User: The target is an Hsp90 ATPase activator homologue 1/2-like C-terminal domain protein from Actinomycetes, and the sequence may be only one domain of it. The binder is an antibody Fv.
Target sequence: MAGQLRVHEDGRFAVRFERRLTHPAAKVWRALTETGLLREWFVDILDYDRSRLDFTPGAALRFAAEGMPDGEGTVVRCDPPRLLEYTWDGETLRWELHPDGAGCLLVFTNIVGDEDTAVAVKAGWAAGLDRLEDVLAADR
Starting Fv, heavy chain and light chain: VH: EVQLVESGGGLVQPGGSLRLSCAASEFDFDKYFMSWVRQAPGKGLEWVSVIGTGIARRYADSVKGRFTISRDSSKNTLYLQMNSLRAEDTAVYYCARKDVDIGFEYWGQGTLVTVSS VL: DIQMTQPPSPLFASVGDRVTITCRASQSIKNPHAWYQQKPGKAPKLLIYKASNLYSGVPSRFSGSGSETEFTLTISSLQPDDFATYYCQQVSPSSITFGQGTKVEIK
Where does the antibody sit?

Model: Mostly on a loop and the strand after it, target residues A65 to E72, with M68 and P69 near the middle. To one side lie strand residues D89 and E91 and a helix running from D116 to W125. The site mixes greasy patches (I45, M68, W88, V121, W125) with acidic residues (E66, D70, D89, E91, D116). Residues are numbered sequentially along each chain.

In the starting model, heavy-chain F33, V50 and A56 pack on M68, and I55 reaches W88, V121 and W125. Heavy-chain R57 and R58 pair with E91 and D89, while R19 pairs with D116. Light-chain V91, P93 and I96 cover G67 to D70.

Nothing here is measured: the structures are models, and each effect on binding is a computed judgement, based on how a structure prediction model rates the interface. Whether any of these antibodies really binds is unknown.

User: Take that start as the baseline. What about heavy-chain A56V+K98E?

Model: A56, in CDR-H2, packs on M68. K98, in CDR-H3, uses its side chain to hydrogen-bond to the backbone of G67. The candidate scores far below the baseline, which stays in place. Neither V56 nor E98 is placed with any confidence. One plausible factor is charge, since E98 swaps a positive group for a negative one close to acidic E66, but the pair was tried together and the blame can't be divided.

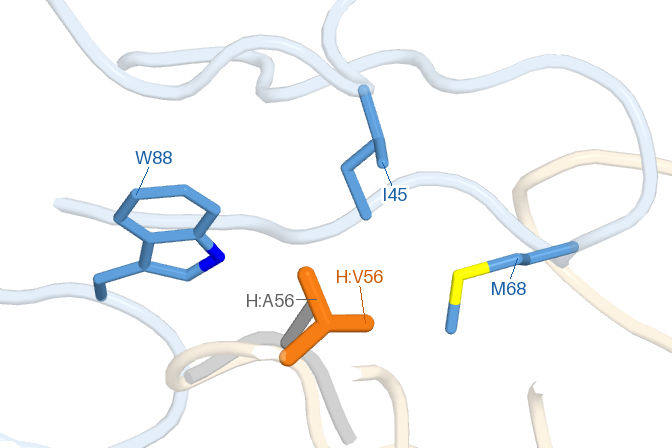
Heavy-chain A56V laid onto the earlier design's pose, with the old side chain in gray, the new one in orange and target residues I45, M68 and W88 in blue. These views use one predicted model apiece and draw its polar contacts as dashes; the text goes by what most predictions agree on, which may be fewer bonds.

User: Next, heavy-chain V100R with light-chain S94G. Does an arginine near E66 help?

Model: V100, in CDR-H3, packs on E66, and S94, in CDR-L3, only grazes P69. This candidate scores level with the baseline, so it isn't carried forward. R100 still packs on E66 and G94 still skims P69, while heavy-chain R57 loses its packing on T117. Opposite charges might be expected to attract here, yet the model shows no salt bridge between R100 and E66, which may be why nothing is gained.

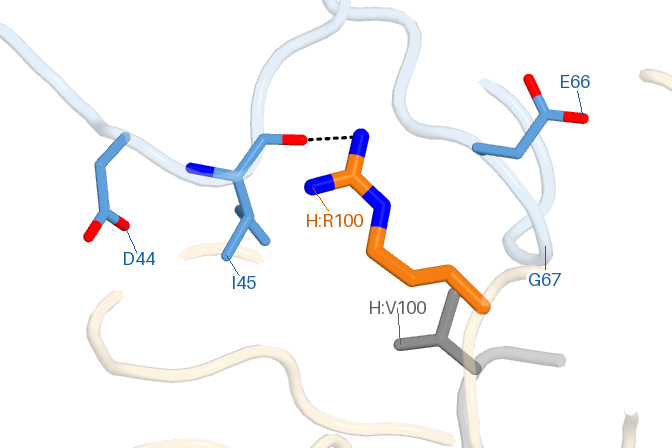
Heavy-chain V100R beside target residues D44, I45, E66 and G67.

User: And heavy-chain R58F? M68 and P69 are right there for a phenylalanine.

Model: They are, but R58, in CDR-H2, does more than pack on M68, P69, D70 and G71. Its side chain also hydrogen-bonds to the backbone of D70 and forms a salt bridge with D89. The candidate scores below the baseline and is set aside. The model can't settle where F58 goes. Phenylalanine has no charge to offer D89, which probably accounts for at least part of the drop.

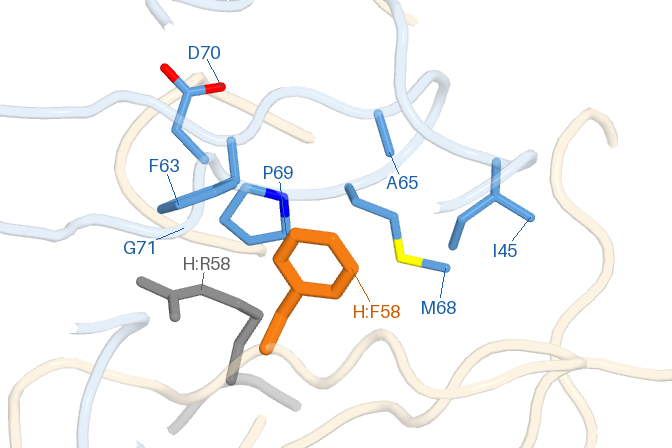
Heavy-chain R58F with target residues I45, F63, A65, M68, P69, D70 and G71.

User: On the light chain, what does P93W do?

Model: P93 sits in CDR-L3, where its backbone hydrogen-bonds with the backbone of D70. With tryptophan there, the candidate scores far below the baseline, which is kept. W93 has no reliable position in the model. Tryptophan is much bulkier than proline, so it may simply not fit so close to the target strand.

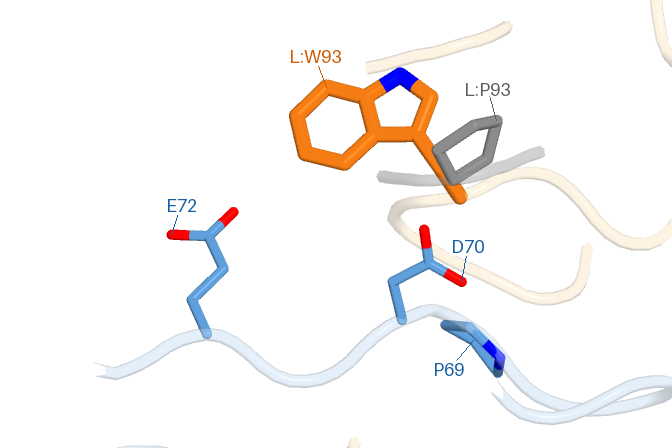
Light-chain P93W near target residues P69, D70 and E72.

User: Back to heavy-chain 58. Would a smaller greasy residue, R58V, do any better against the same baseline?

Model: The residue being replaced is the same arginine, with its packing, its hydrogen bond to the D70 backbone and its salt bridge with D89. R58V also scores below the baseline, so R58 remains. V58 isn't confidently placed either. Valine and phenylalanine differ in size but both lack a positive charge, which fits the idea that charge matters here.

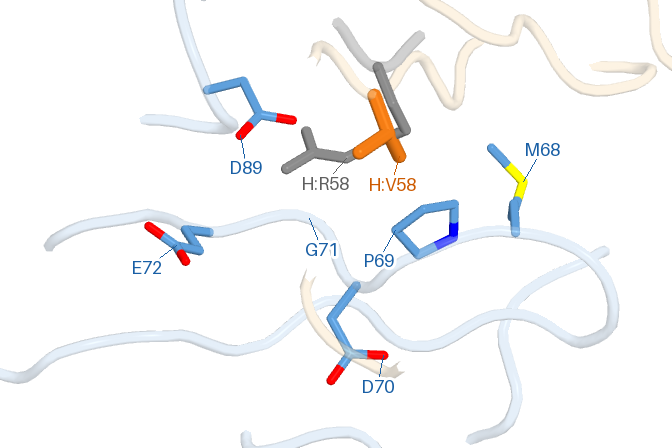
Heavy-chain R58V with target residues M68, P69, D70, G71, E72 and D89.

User: Light-chain S94T is a gentle one. Does it register?

Model: S94 makes only slight contact with P69. The predicted binding is about the same as the baseline's, and the baseline doesn't change. T94 touches P69 just as lightly. Heavy-chain R57 loses its hydrogen bond and its packing with T117 in this model, though the score hardly reflects that. A small change in size at a marginal contact would be expected to matter little.

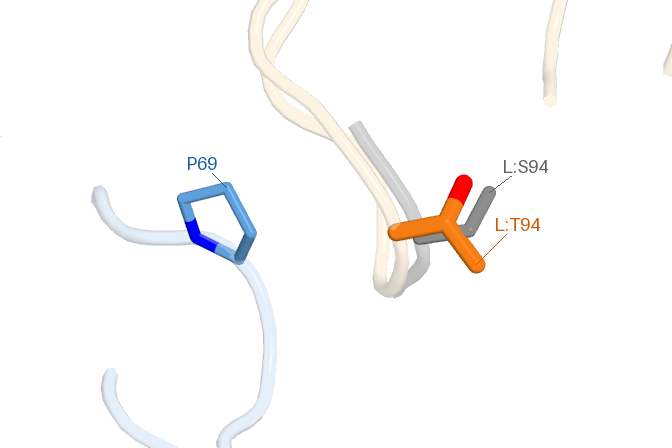
Light-chain S94T beside target residue P69.

User: Now two in the heavy chain, F33W+G52I.

Model: F33, in CDR-H1, packs on I45 and M68. G52, in CDR-H2, just reaches M68. Together the substitutions put the candidate far below the baseline, and it is dropped. The model commits to no position for W33 or I52. Both new side chains are larger than the old ones, so crowding around M68 is a reasonable guess, but the pair doesn't show which one is at fault.

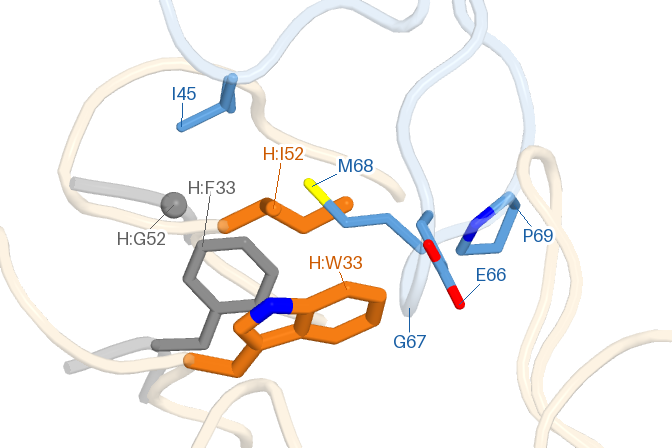
Heavy-chain F33W and G52I laid onto the earlier design's pose, with target residues I45, E66, G67, M68 and P69.

User: What if position 33 shrinks instead: heavy-chain F33S with light-chain V91I?

Model: F33 has the contacts just described, and V91, in CDR-L3, packs on G67, M68 and P69. This one too scores far below the baseline, which holds. Neither S33 nor I91 is positioned with confidence. Serine is small and polar, so losing the aromatic ring over M68 may be costly, but V91I changed at the same time and its share is unknown.

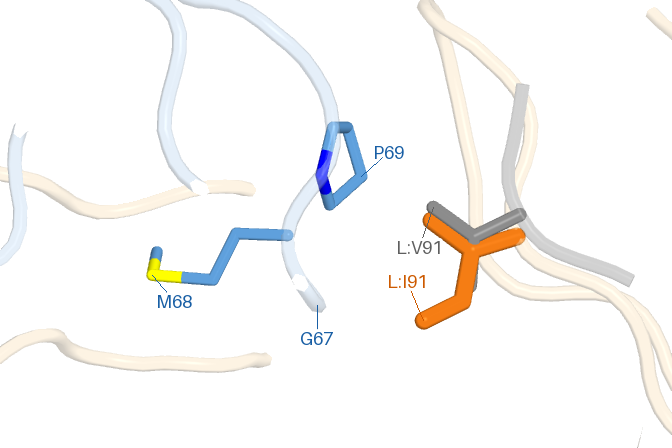
Light-chain V91I with target residues G67, M68 and P69.

User: Then heavy-chain G52A+G54F, both in CDR-H2?

Model: G52 brushes M68, and G54 has no steady contact with the target. The candidate scores far above the baseline and becomes the new baseline. A52 now packs on M68, and F54 packs on V121, G124 and W125 of the helix. Heavy-chain F33 also gains G67 and T53 gains I45, while I55 gives up V121. A likely reason is that two glycines, which have no side chains, are replaced by residues offering nonpolar surface to nonpolar neighbors. The trial doesn't divide the gain between them.

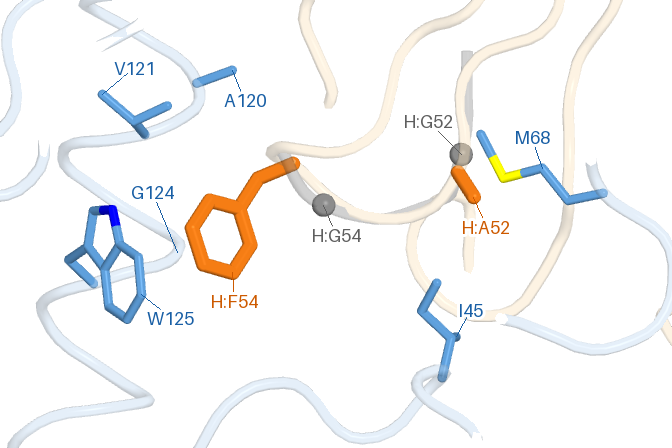
Heavy-chain G54F and G52A with target residues I45, M68, A120, V121, G124 and W125.

User: From that new baseline, try heavy-chain R58Y with light-chain S94M. Tyrosine is at least partly polar.

Model: In this baseline R58 packs on P69 and D70, hydrogen-bonds to the D70 backbone and keeps its salt bridge with D89. S94 still only skims P69. The candidate scores far below the baseline, so both residues stay as they were. Y58 and M94 are both left without a dependable placement. Tyrosine's polar group doesn't supply a positive charge for D89, which is consistent with the other replacements of R58, though S94M may add to the loss.

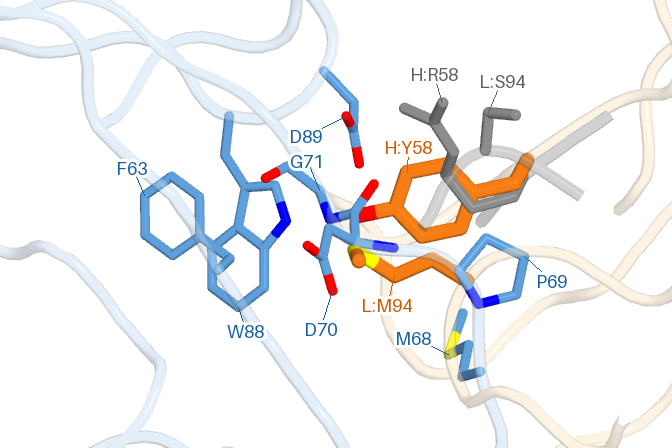
Heavy-chain R58Y and light-chain S94M laid onto the earlier design's pose, with target residues F63, M68, P69, D70, G71, W88 and D89.

User: How much does the new F54 depend on being aromatic? Say heavy-chain F54E with light-chain K30R.

Model: F54 packs on V121, G124 and W125, while K30, in CDR-L1, has no steady contact. The candidate comes out level with the baseline and isn't adopted. E54 packs on A120 and V121, R30 sits near the target's like-charged R50, and heavy-chain F33 loses G67. So an aromatic ring at 54 may not be essential. The contacts don't explain why the score holds, and K30R clouds the comparison.

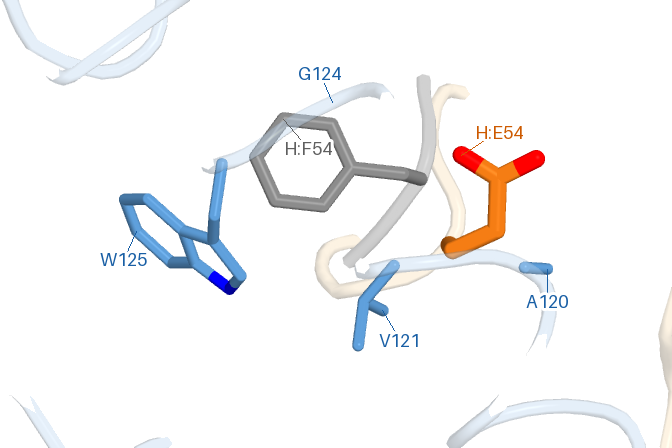
Heavy-chain F54E with target residues A120, V121, G124 and W125.

User: Heavy-chain F33S came up earlier alongside a light-chain change. What does it do alone?

Model: F33 now packs on G67 and M68. On its own, F33S scores far below the baseline, which is retained. The antibody also settles in a different pose, with S33 merely grazing A123. With no second substitution involved, the drop belongs to F33S, and the likeliest cause is the loss of a large aromatic side chain.

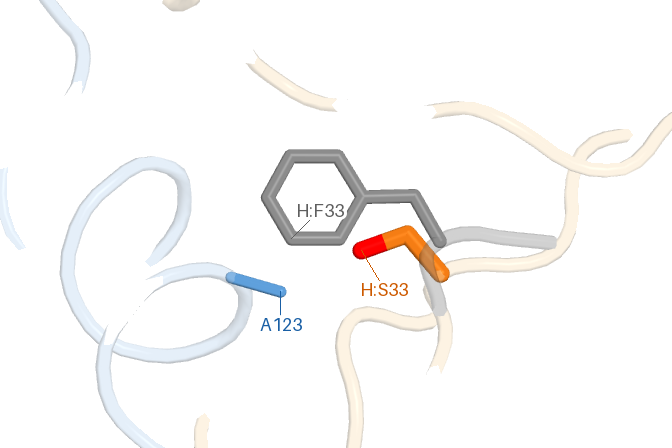
Heavy-chain F33S beside target residue A123, with the old binder laid onto the new pose.

User: And heavy-chain V100P?

Model: V100 packs on E66. The candidate scores above the baseline and replaces it. Oddly, P100 makes only light contact with E66 and G67, less than the valine did. The contacts don't explain the gain, so the reason stays open.

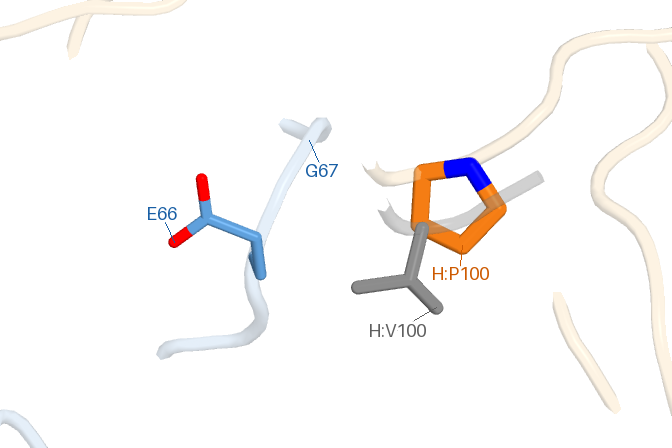
Heavy-chain V100P with target residues E66 and G67.

User: With P100 in place, what about heavy-chain F33Y+T53N?

Model: F33 packs on G67 and M68, and T53, in CDR-H2, packs on I45. The pair scores above the baseline and is carried forward. Y33 keeps the packing, adds E66, and its side chain hydrogen-bonds to the E66 backbone. N53 still packs on I45. Elsewhere, heavy-chain T68 picks up D114 and P100 packs on E66. Tyrosine keeps the aromatic ring and adds a polar group, a plausible source of the gain, but T53N can't be ruled out as a contributor.

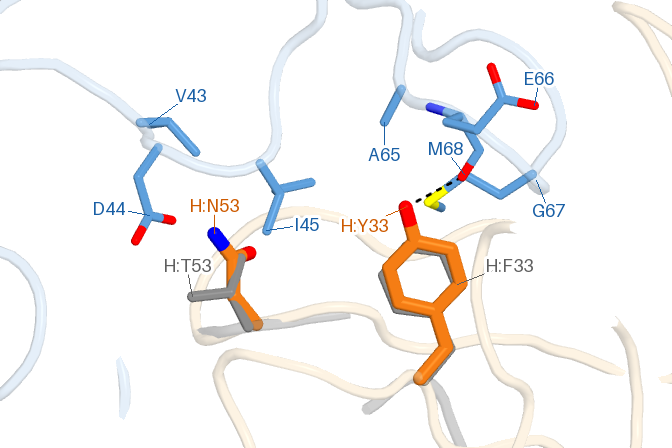
Heavy-chain F33Y and T53N with target residues V43, D44, I45, A65, E66, G67 and M68.

User: So which design finishes on top?

Model: That last one, which carries heavy-chain F33Y, G52A, T53N, G54F and V100P and an unchanged light chain. Its predicted binding scores far above the start's, and its modelled interface is confident.
Final Fv, heavy chain and light chain: VH: EVQLVESGGGLVQPGGSLRLSCAASEFDFDKYYMSWVRQAPGKGLEWVSVIANFIARRYADSVKGRFTISRDSSKNTLYLQMNSLRAEDTAVYYCARKDPDIGFEYWGQGTLVTVSS VL: DIQMTQPPSPLFASVGDRVTITCRASQSIKNPHAWYQQKPGKAPKLLIYKASNLYSGVPSRFSGSGSETEFTLTISSLQPDDFATYYCQQVSPSSITFGQGTKVEIK

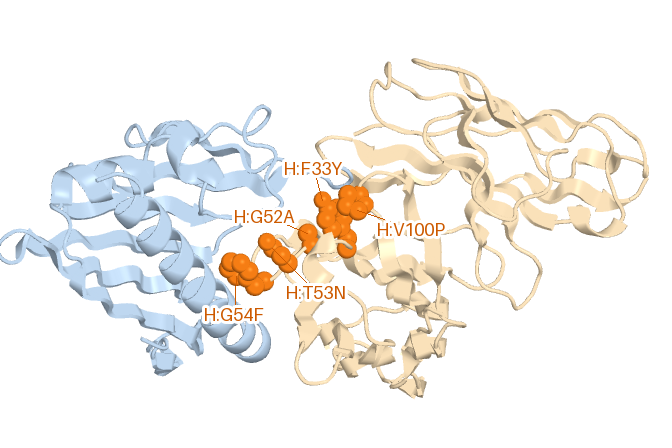
The whole final complex, with the target in pale blue, the binder in pale orange and the side chains that differ from the start as orange spheres.

User: What does this target want from a binder, then?

Model: The predictions favor an aromatic residue at heavy-chain 33, over G67 and M68. Tyrosine looks best, though it arrived with T53N. Serine fails even alone, and tryptophan failed only in company with G52I.

At heavy-chain 58 they favor arginine, which answers D89 and D70. Phenylalanine and valine each score lower, and tyrosine did too, alongside S94M. Heavy-chain R57 and R19 also pair with acidic residues, E91 and D116, but neither was varied. Keeping K98 seems prudent, though K98E was tested only with A56V.

In CDR-H2, small A52 against M68 and a side chain at 54 that reaches the helix go with the largest gain, their shares unknown. Glutamate at 54 held level, so that position seems tolerant. Heavy-chain P100 is favored for reasons the contacts don't show.

On the light chain, keep P93 and avoid tryptophan there. S94 tolerates threonine, and apparently glycine. In short, the predictions favor aromatic and nonpolar surface around M68 and the helix, positive charge facing the acidic residues, and no bulk forced in where the chains already sit close.